Researcher: The binder covers a mostly helical surface on a helix-turn-helix domain-containing protein from Paenibacillus, where basic side chains flank a largely uncharged patch.

The target sequence is MNGTEFGAYLKQLRKRKGLTMMDVKDLCGISTPYMSQLETGYKGVLPSPEILRKLSAALGVTHIGMMIKAGHVTEDEVLTMRREHGIYD

The starting binder, a 90-residue minibinder, is GKEKEKTAKYFIDLLEDKADDDDIKKMAKKIKKMSDEEKVKAVLEWLEELKKETGDPDVKKAYDAFQNGEDPKVLAKIMASMFYPGSSLQ

A model of the two together, with the target as the first chain:
């Protein structure tokens, strides 16, 4: 996803849970102005894995799923790691 | 001083008018009712938090310009543009 698409995804998740931006700040510490920039895709910059950990926890989705959407890892990389990690057991 | 108060006022008015997000508009309306001194403190807090979280040099420039009381109308527009739908690029 590009920054604008990812921002819209974040907003949809937040609205779906009925959370305000202040609720997100209370849950995970991301400030309201920063959350606003993320949701609008300001400068197209995608959040770091550390920020995504906070967002995923607050918004009720997996960190790895959000990492894939933000382009930090690919589904193929995740599938390869799962096979190595003991899919056979 | 007075320049910071003007900048804070212009910025908050622009957010209330231009922001698409209801939470941002509601916050702008709340800040708009504050005293001039309280508005300046709220805006400064916003810029400080954003500066720390993003490390964005444009946010740092806006923070420094706000503290120095630089050109209120121009600065308020620059600051407010950070919170519009970003893809409105032109």
């Amino acid at each position: 996803m590009n920054g604008t698409e990812f921002g819209a995804y974040l907003k949809q998740l937040r609205k779906r849970k009925g959370l305000t931006m202040m609720d997100v700040k209370d849950l995970c510490g991301i400030s309201t102005p920063y959350m606003s920039q993320l949701e609008t895709g300001y400068k197209g910059v995608l959040p770091s894995p550390e920020i995504l950990r906070k967002l995923s926890a607050a918004l009720g989705v997996t960190h790895i799923g959000m990492m894939i959407k933000a382009g930090h890892v690919t589904e193929d990389e995740v599938l390869t790691m799962r096979r190595e990690h003991g899919i056979y057991d | 001083g007075k320049e910071k108060e003007k900048t804070a006022k212009y910025f908050i008015d622009l957010l209330e008018d231009k922001a698409d997000d209801d939470d941002i508009k509601k916050m702008a309306k709340k800040i708009k009712k504050m005293s001039d001194e309280e508005k300046v403190k709220a805006v400064l807090e916003w810029l400080e938090e954003l500066k720390k979280e993003t490390g964005d040099p444009d946010v740092k420039k806006a923070y420094d310009a706000f503290q120095n009381g630089e050109d209120p109308k121009v600065l308020a527009k620059i600051m407010a543009s950070m919170f519009y739908p970003g893809s409105s690029l032109q």

Modeller: All structures and outcomes here are computed, and real binding may differ.

Researcher: Every change is to the binder. The first variant has M82L and P85G. Met82, in helix 5, rests against the target's Tyr42, and the loop residue Pro85 has no lasting contact. What happens?

Modeller: Computed binding goes up, and this becomes the baseline. Leu82 makes a backbone hydrogen bond to the target's Gln37, and Gly85 grazes its Thr40 and Tyr42. The binder's Asp23 gains a salt bridge to target Lys15, though some contacts with target Met21 and Lys43 go. Glycine may let the tail settle more freely, but either change could be responsible.

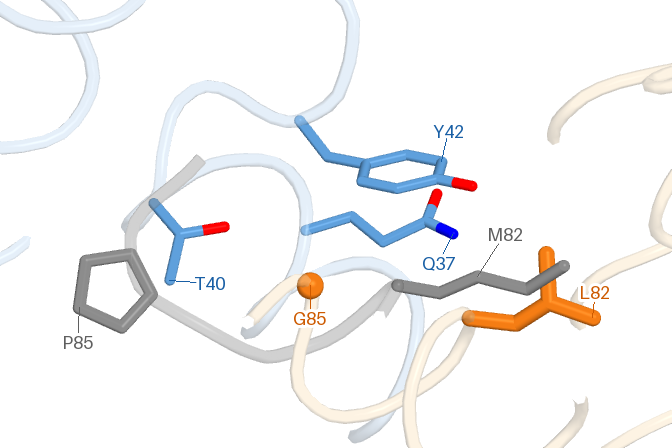
M82L and P85G near target Gln37, Thr40 and Tyr42, with old side chains gray, new ones orange and target residues blue. Throughout, dashed lines are the polar contacts of just the one model drawn; the text follows the consensus of the predictions, so the two can differ.

Researcher: What about D23V with L82Q? Asp23, in helix 2, forms salt bridges with the target's Arg14 and Lys15 and touches its Thr20. Leu82 has that bond to Gln37.

Modeller: The predicted loss is large, with no reliable placement of the binder. Valine cannot pair with a positive charge, which is a plausible cause, though the polar glutamine may contribute.

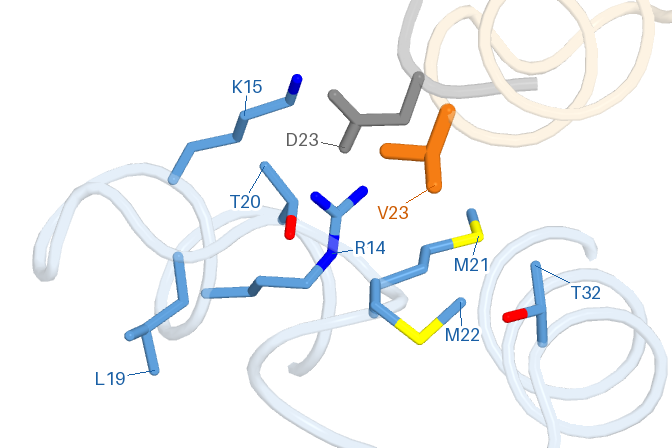
D23V, overlaid on the earlier pose, near target Arg14, Lys15 and Thr20.

Researcher: And E53V with F83Y? Glu53, in helix 3, hydrogen-bonds to the side chain and backbone of the target's Ser31 and lies against its Tyr34. Phe83 covers target Thr32 and Pro33, and makes a backbone bond to Ser36.

Modeller: Computed binding goes down sharply, and the docking becomes uncertain. Valine has no side-chain oxygen for Ser31, while tyrosine brings a hydroxyl to a mostly nonpolar contact. Either could be costly.

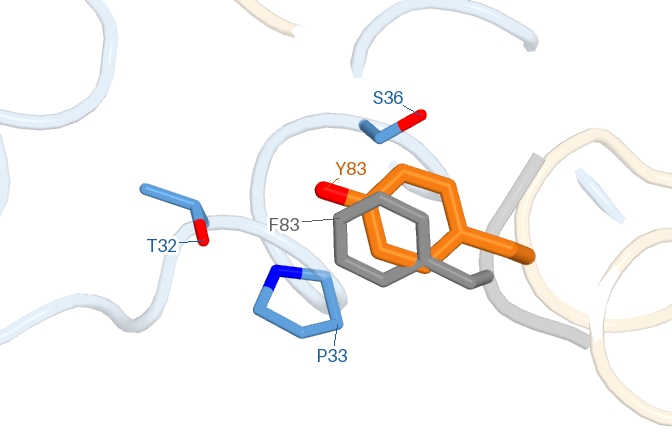
F83Y beside target Thr32, Pro33 and Ser36.

Researcher: Next come L50F and E53S. Leu50, in helix 3, nestles among the target's Pro33, Tyr34 and Gln37, and Glu53 holds its Ser31.

Modeller: That brings a large predicted loss and no dependable structure for the complex. Phenylalanine may crowd the site, and serine is probably too short to replace glutamate's bonds.

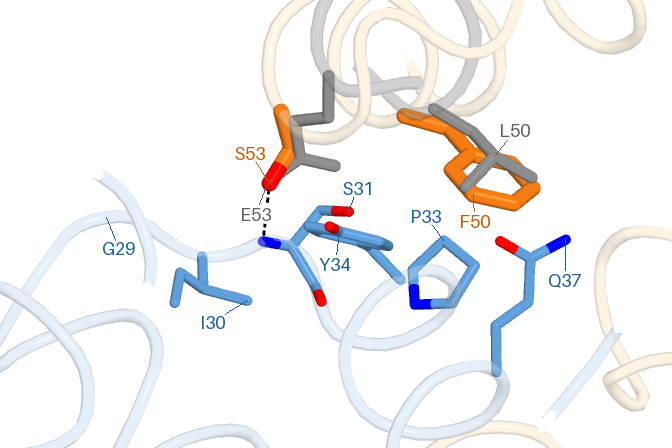
L50F and E53S near target Ser31, Pro33, Tyr34 and Gln37.

Researcher: How do I24L and F83L fare? Ile24, in helix 2, touches the target's Met21, and Phe83 lies over its Thr32 and Pro33.

Modeller: Computed binding is about level, so the baseline stays. Leu24 still meets Met21, and Leu83 keeps Pro33 and the backbone bond to Ser36 while giving up Thr32. An aromatic ring seems dispensable at 83.

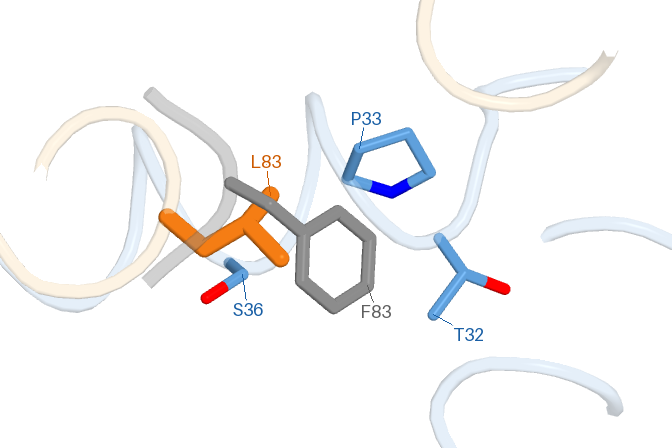
F83L beside target Thr32, Pro33 and Ser36.

Researcher: Take E53L with L82V. Glu53 engages the target's Ser31 and Tyr34, and Leu82 bonds to its Gln37.

Modeller: Computed binding goes down. Val82 keeps the backbone bond, and Leu53 leans on the target's Tyr34 and Ile51 but leaves Ser31. The binder's Glu49 picks up a bond to that serine while losing its salt bridge to target Lys25. The binder's Asp21 also loses target Arg14, and Leu50 loses Pro33. The new nonpolar contact apparently fails to compensate.

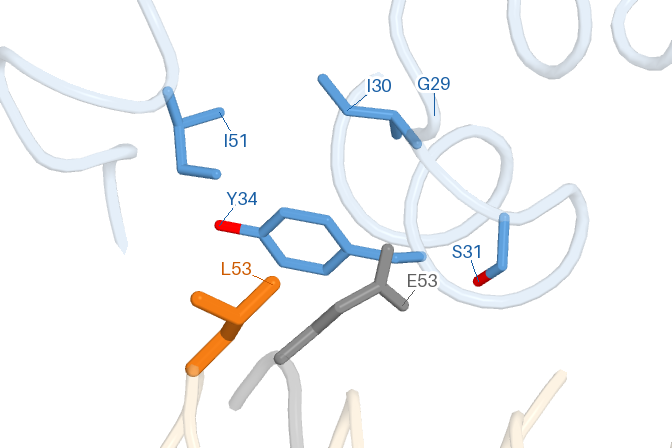
E53L near target Ser31, Tyr34 and Ile51.

Researcher: What of S81A and Y84I, both in helix 5? Ser81 just brushes the target's Tyr42, and Tyr84 its Ser36 and Thr40.

Modeller: There is a predicted gain, and both changes enter the baseline. Ala81 and Ile84 make the same faint contacts, so the interface offers no clear explanation. Alanine favors helices more than serine does, which might help.

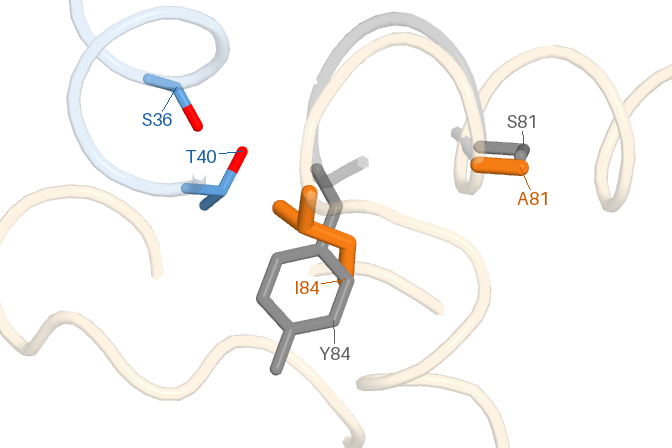
S81A and Y84I, with target Ser36 and Thr40.

Researcher: Suppose we make I24V and L82F. Ile24 meets the target's Met21, and Leu82 now rests on its Tyr42 as well as bonding to Gln37.

Modeller: Computed binding goes down a long way. Val24 still reaches Met21 and Phe82 still meets Tyr42, but the bond to Gln37 is gone. The ring may displace the backbone, although the smaller valine could also matter.

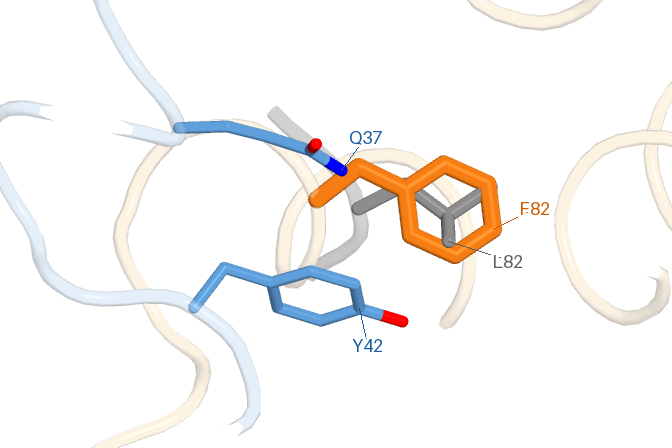
L82F beside target Gln37 and Tyr42.

Researcher: And I24M with F83V? Ile24 sits against the target's Met21, while Phe83 touches its Pro33 and bonds to Ser36.

Modeller: Computed binding goes up, making this the baseline. Val83 keeps both interactions, and Met24 lightly touches the target's Met21, Thr32 and Ser36. The binder's Trp46 gains contact with Thr32, while Asp23 loses target Lys15. A smaller residue at 83 may let the tryptophan settle closer, but the two changes cannot be separated.

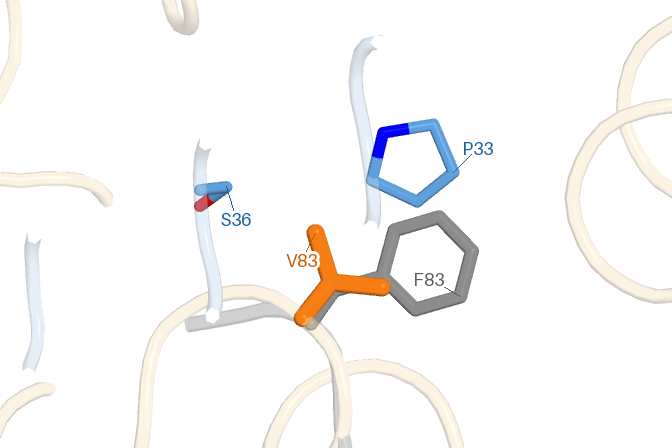
F83V beside target Pro33 and Ser36.

Researcher: Consider D23N and V59I. Asp23 pairs with the target's Arg14, touches Thr20 and bonds to the backbone of Met21. Val59, in helix 4, skims target Gln37.

Modeller: A large predicted loss follows, with no trustworthy binding position. Asparagine has aspartate's shape without its charge, so the salt bridge is a likely cause. The bulkier Ile59 may also disturb the fit.

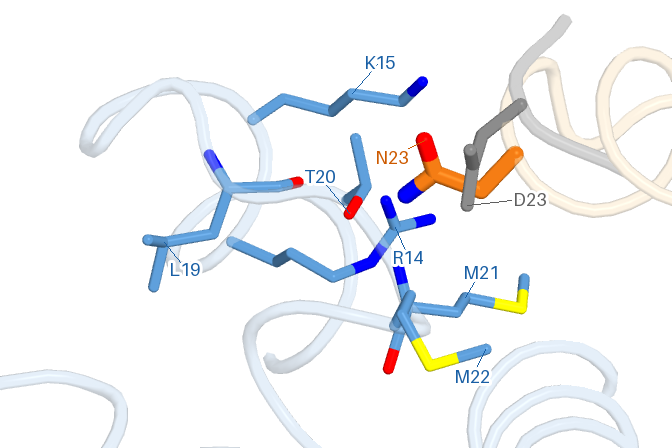
D23N, overlaid on the earlier pose, near target Arg14, Thr20 and Met21.

Researcher: What about L50R with D58E? Leu50 sits among the target's Pro33, Tyr34 and Gln37, and Asp58, in helix 4, forms a salt bridge with its Lys43.

Modeller: Computed binding goes down steeply, and the binder's placement is unclear. Glu58 preserves the charge, so I suspect Arg50 more, since it puts a long, charged side chain into an uncharged patch.

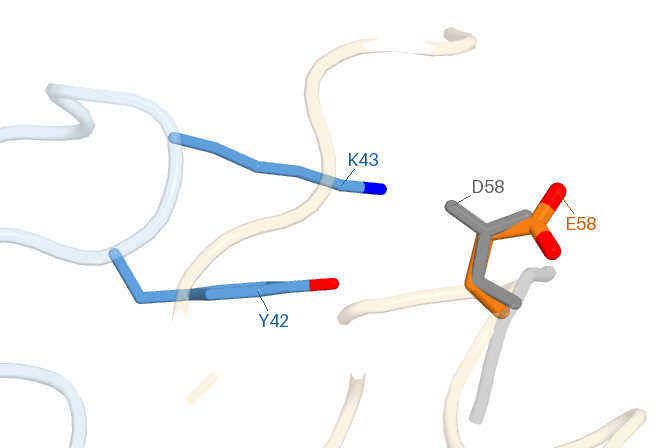
D58E, overlaid on the earlier pose, near target Tyr42 and Lys43.

Researcher: Then there are L75V and A81S, in helix 5. Leu75 has no regular contact with the target, and Ala81 grazes its Tyr42.

Modeller: Computed binding is essentially unchanged, and the baseline stands. Val75 stays clear of the target, and Ser81 grazes Tyr42 too. Since serine returns without evident cost, the earlier gain may owe more to Ile84 than to Ala81.

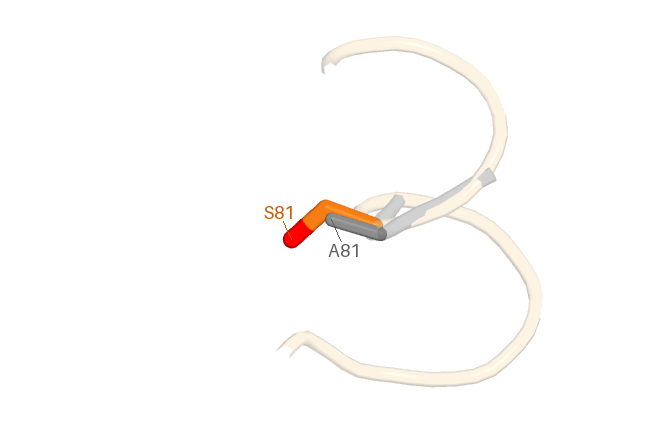
A81S, with no target residue near enough to draw.

Researcher: How about D23Q and W46N? Asp23 engages the target's Arg14, Thr20 and Met21, and Trp46, in helix 3, covers its Thr32 and Pro33.

Modeller: The predicted loss is large. The binder docks differently, and neither new residue keeps a stable contact. Removing a charge pair and a broad nonpolar surface together probably leaves too little to hold the earlier arrangement.

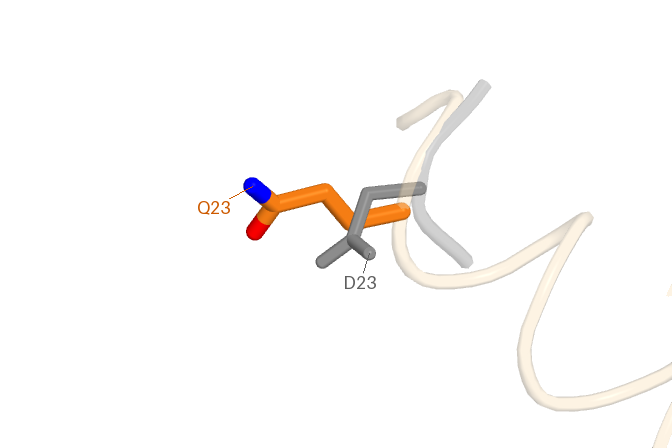
D23Q, with the old binder overlaid on the new pose and no target residue near enough to draw.

Researcher: And M24Y with V83L? Met24 lightly touches the target's Met21, Thr32 and Ser36, while Val83 meets its Pro33 and bonds to Ser36.

Modeller: Here computed binding goes down heavily. Tyr24 presses against Met21 and Ser36, and Leu83 keeps valine's contacts, but the binder's Trp46 loses Thr32. Leucine at 83 was tolerated earlier, so the bulky tyrosine is the likelier cause, though the combination may matter.

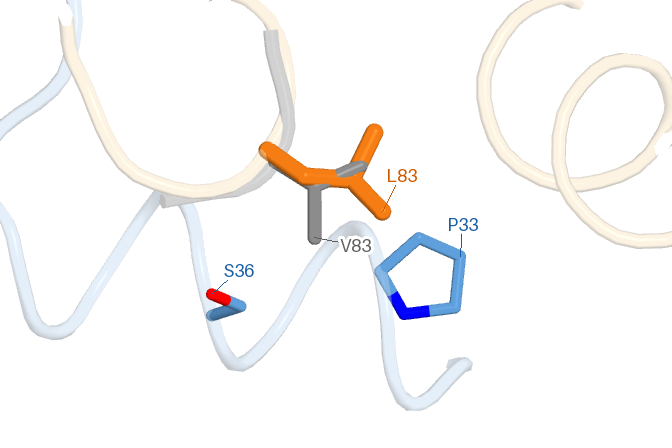
V83L beside target Pro33 and Ser36.

Researcher: What if E53L is paired with L82Q? Glu53 holds the target's Ser31 and Tyr34, and Leu82 its Gln37 and Tyr42.

Modeller: It gives a large predicted loss, with no convincing docked arrangement. Leucine cannot supply the bonds to Ser31. The drop is steeper than with E53L and L82V, hinting that glutamine suits 82 poorly, although the baselines differ.

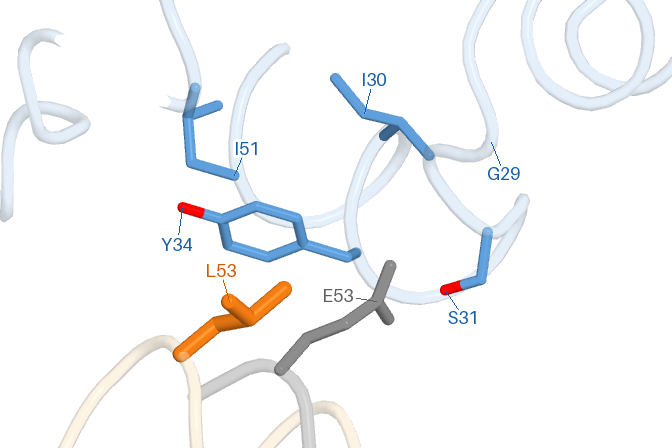
E53L near target Ser31, Tyr34 and Ile51.

Researcher: Take M24E and W46M. Met24 brushes the target's Met21, Thr32 and Ser36, and Trp46 spans its Thr32 and Pro33.

Modeller: Computed binding goes down by a wide margin. Glu24 touches Met21 and hydrogen-bonds to Ser36, while Met46 keeps only Pro33. The binder's Asp23 regains target Lys15 but loses its bond to the Met21 backbone. The new polar contacts may not repay the loss of the ring or the cost of partly burying a charge.

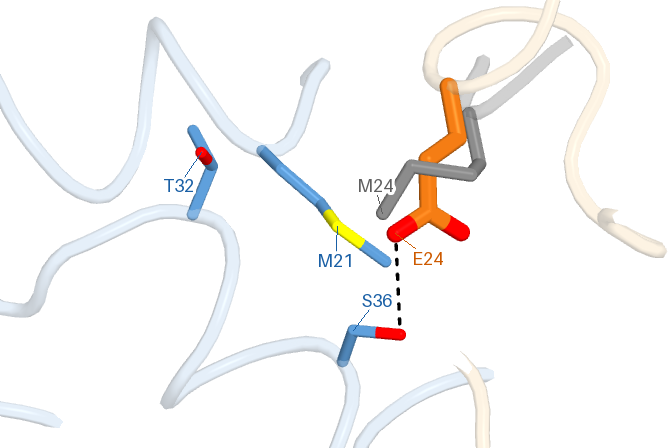
M24E near target Met21, Thr32 and Ser36.

Researcher: Which design is best overall?

Modeller: The one carrying I24M, S81A, M82L, F83V, Y84I and P85G. It shows a large predicted gain over the start, and its interface is modelled with confidence.

Its sequence is GKEKEKTAKYFIDLLEDKADDDDMKKMAKKIKKMSDEEKVKAVLEWLEELKKETGDPDVKKAYDAFQNGEDPKVLAKIMAALVIGGSSLQ

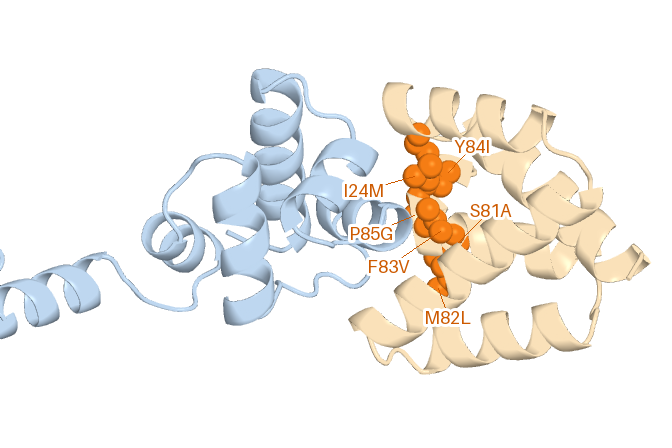
The whole final complex, with the target pale blue, the binder pale orange and side chains that differ from the start as orange spheres.

Researcher: So what does this target want from a binder?

Modeller: The predictions favor a nonpolar center ringed by acidic side chains, though paired changes make each position's role an inference. The binder's Trp46, Leu50 and Val83 cover the target's Pro33 and its neighbors, with Met27 against target Met22 and Thr32, and Thr54 against Tyr34. Around them, the binder's Asp21 and Asp23 face the target's Lys11, Arg14 and Lys15, Glu49 pairs with Lys25, and Asp56 and Asp58 meet Lys43. Glu53 supplies hydrogen bonds to target Ser31.

The predicted gains come from binder position 24 and from around the end of helix 5. They favor methionine at 24, leucine at 82 and valine at 83, with backbone bonds to the target's Gln37 and Ser36 intact, followed by isoleucine and glycine. They argue against removing the acid at 23 or 53, shrinking Trp46, putting a ring or a charge at 24 or 50, and placing phenylalanine or glutamine at 82.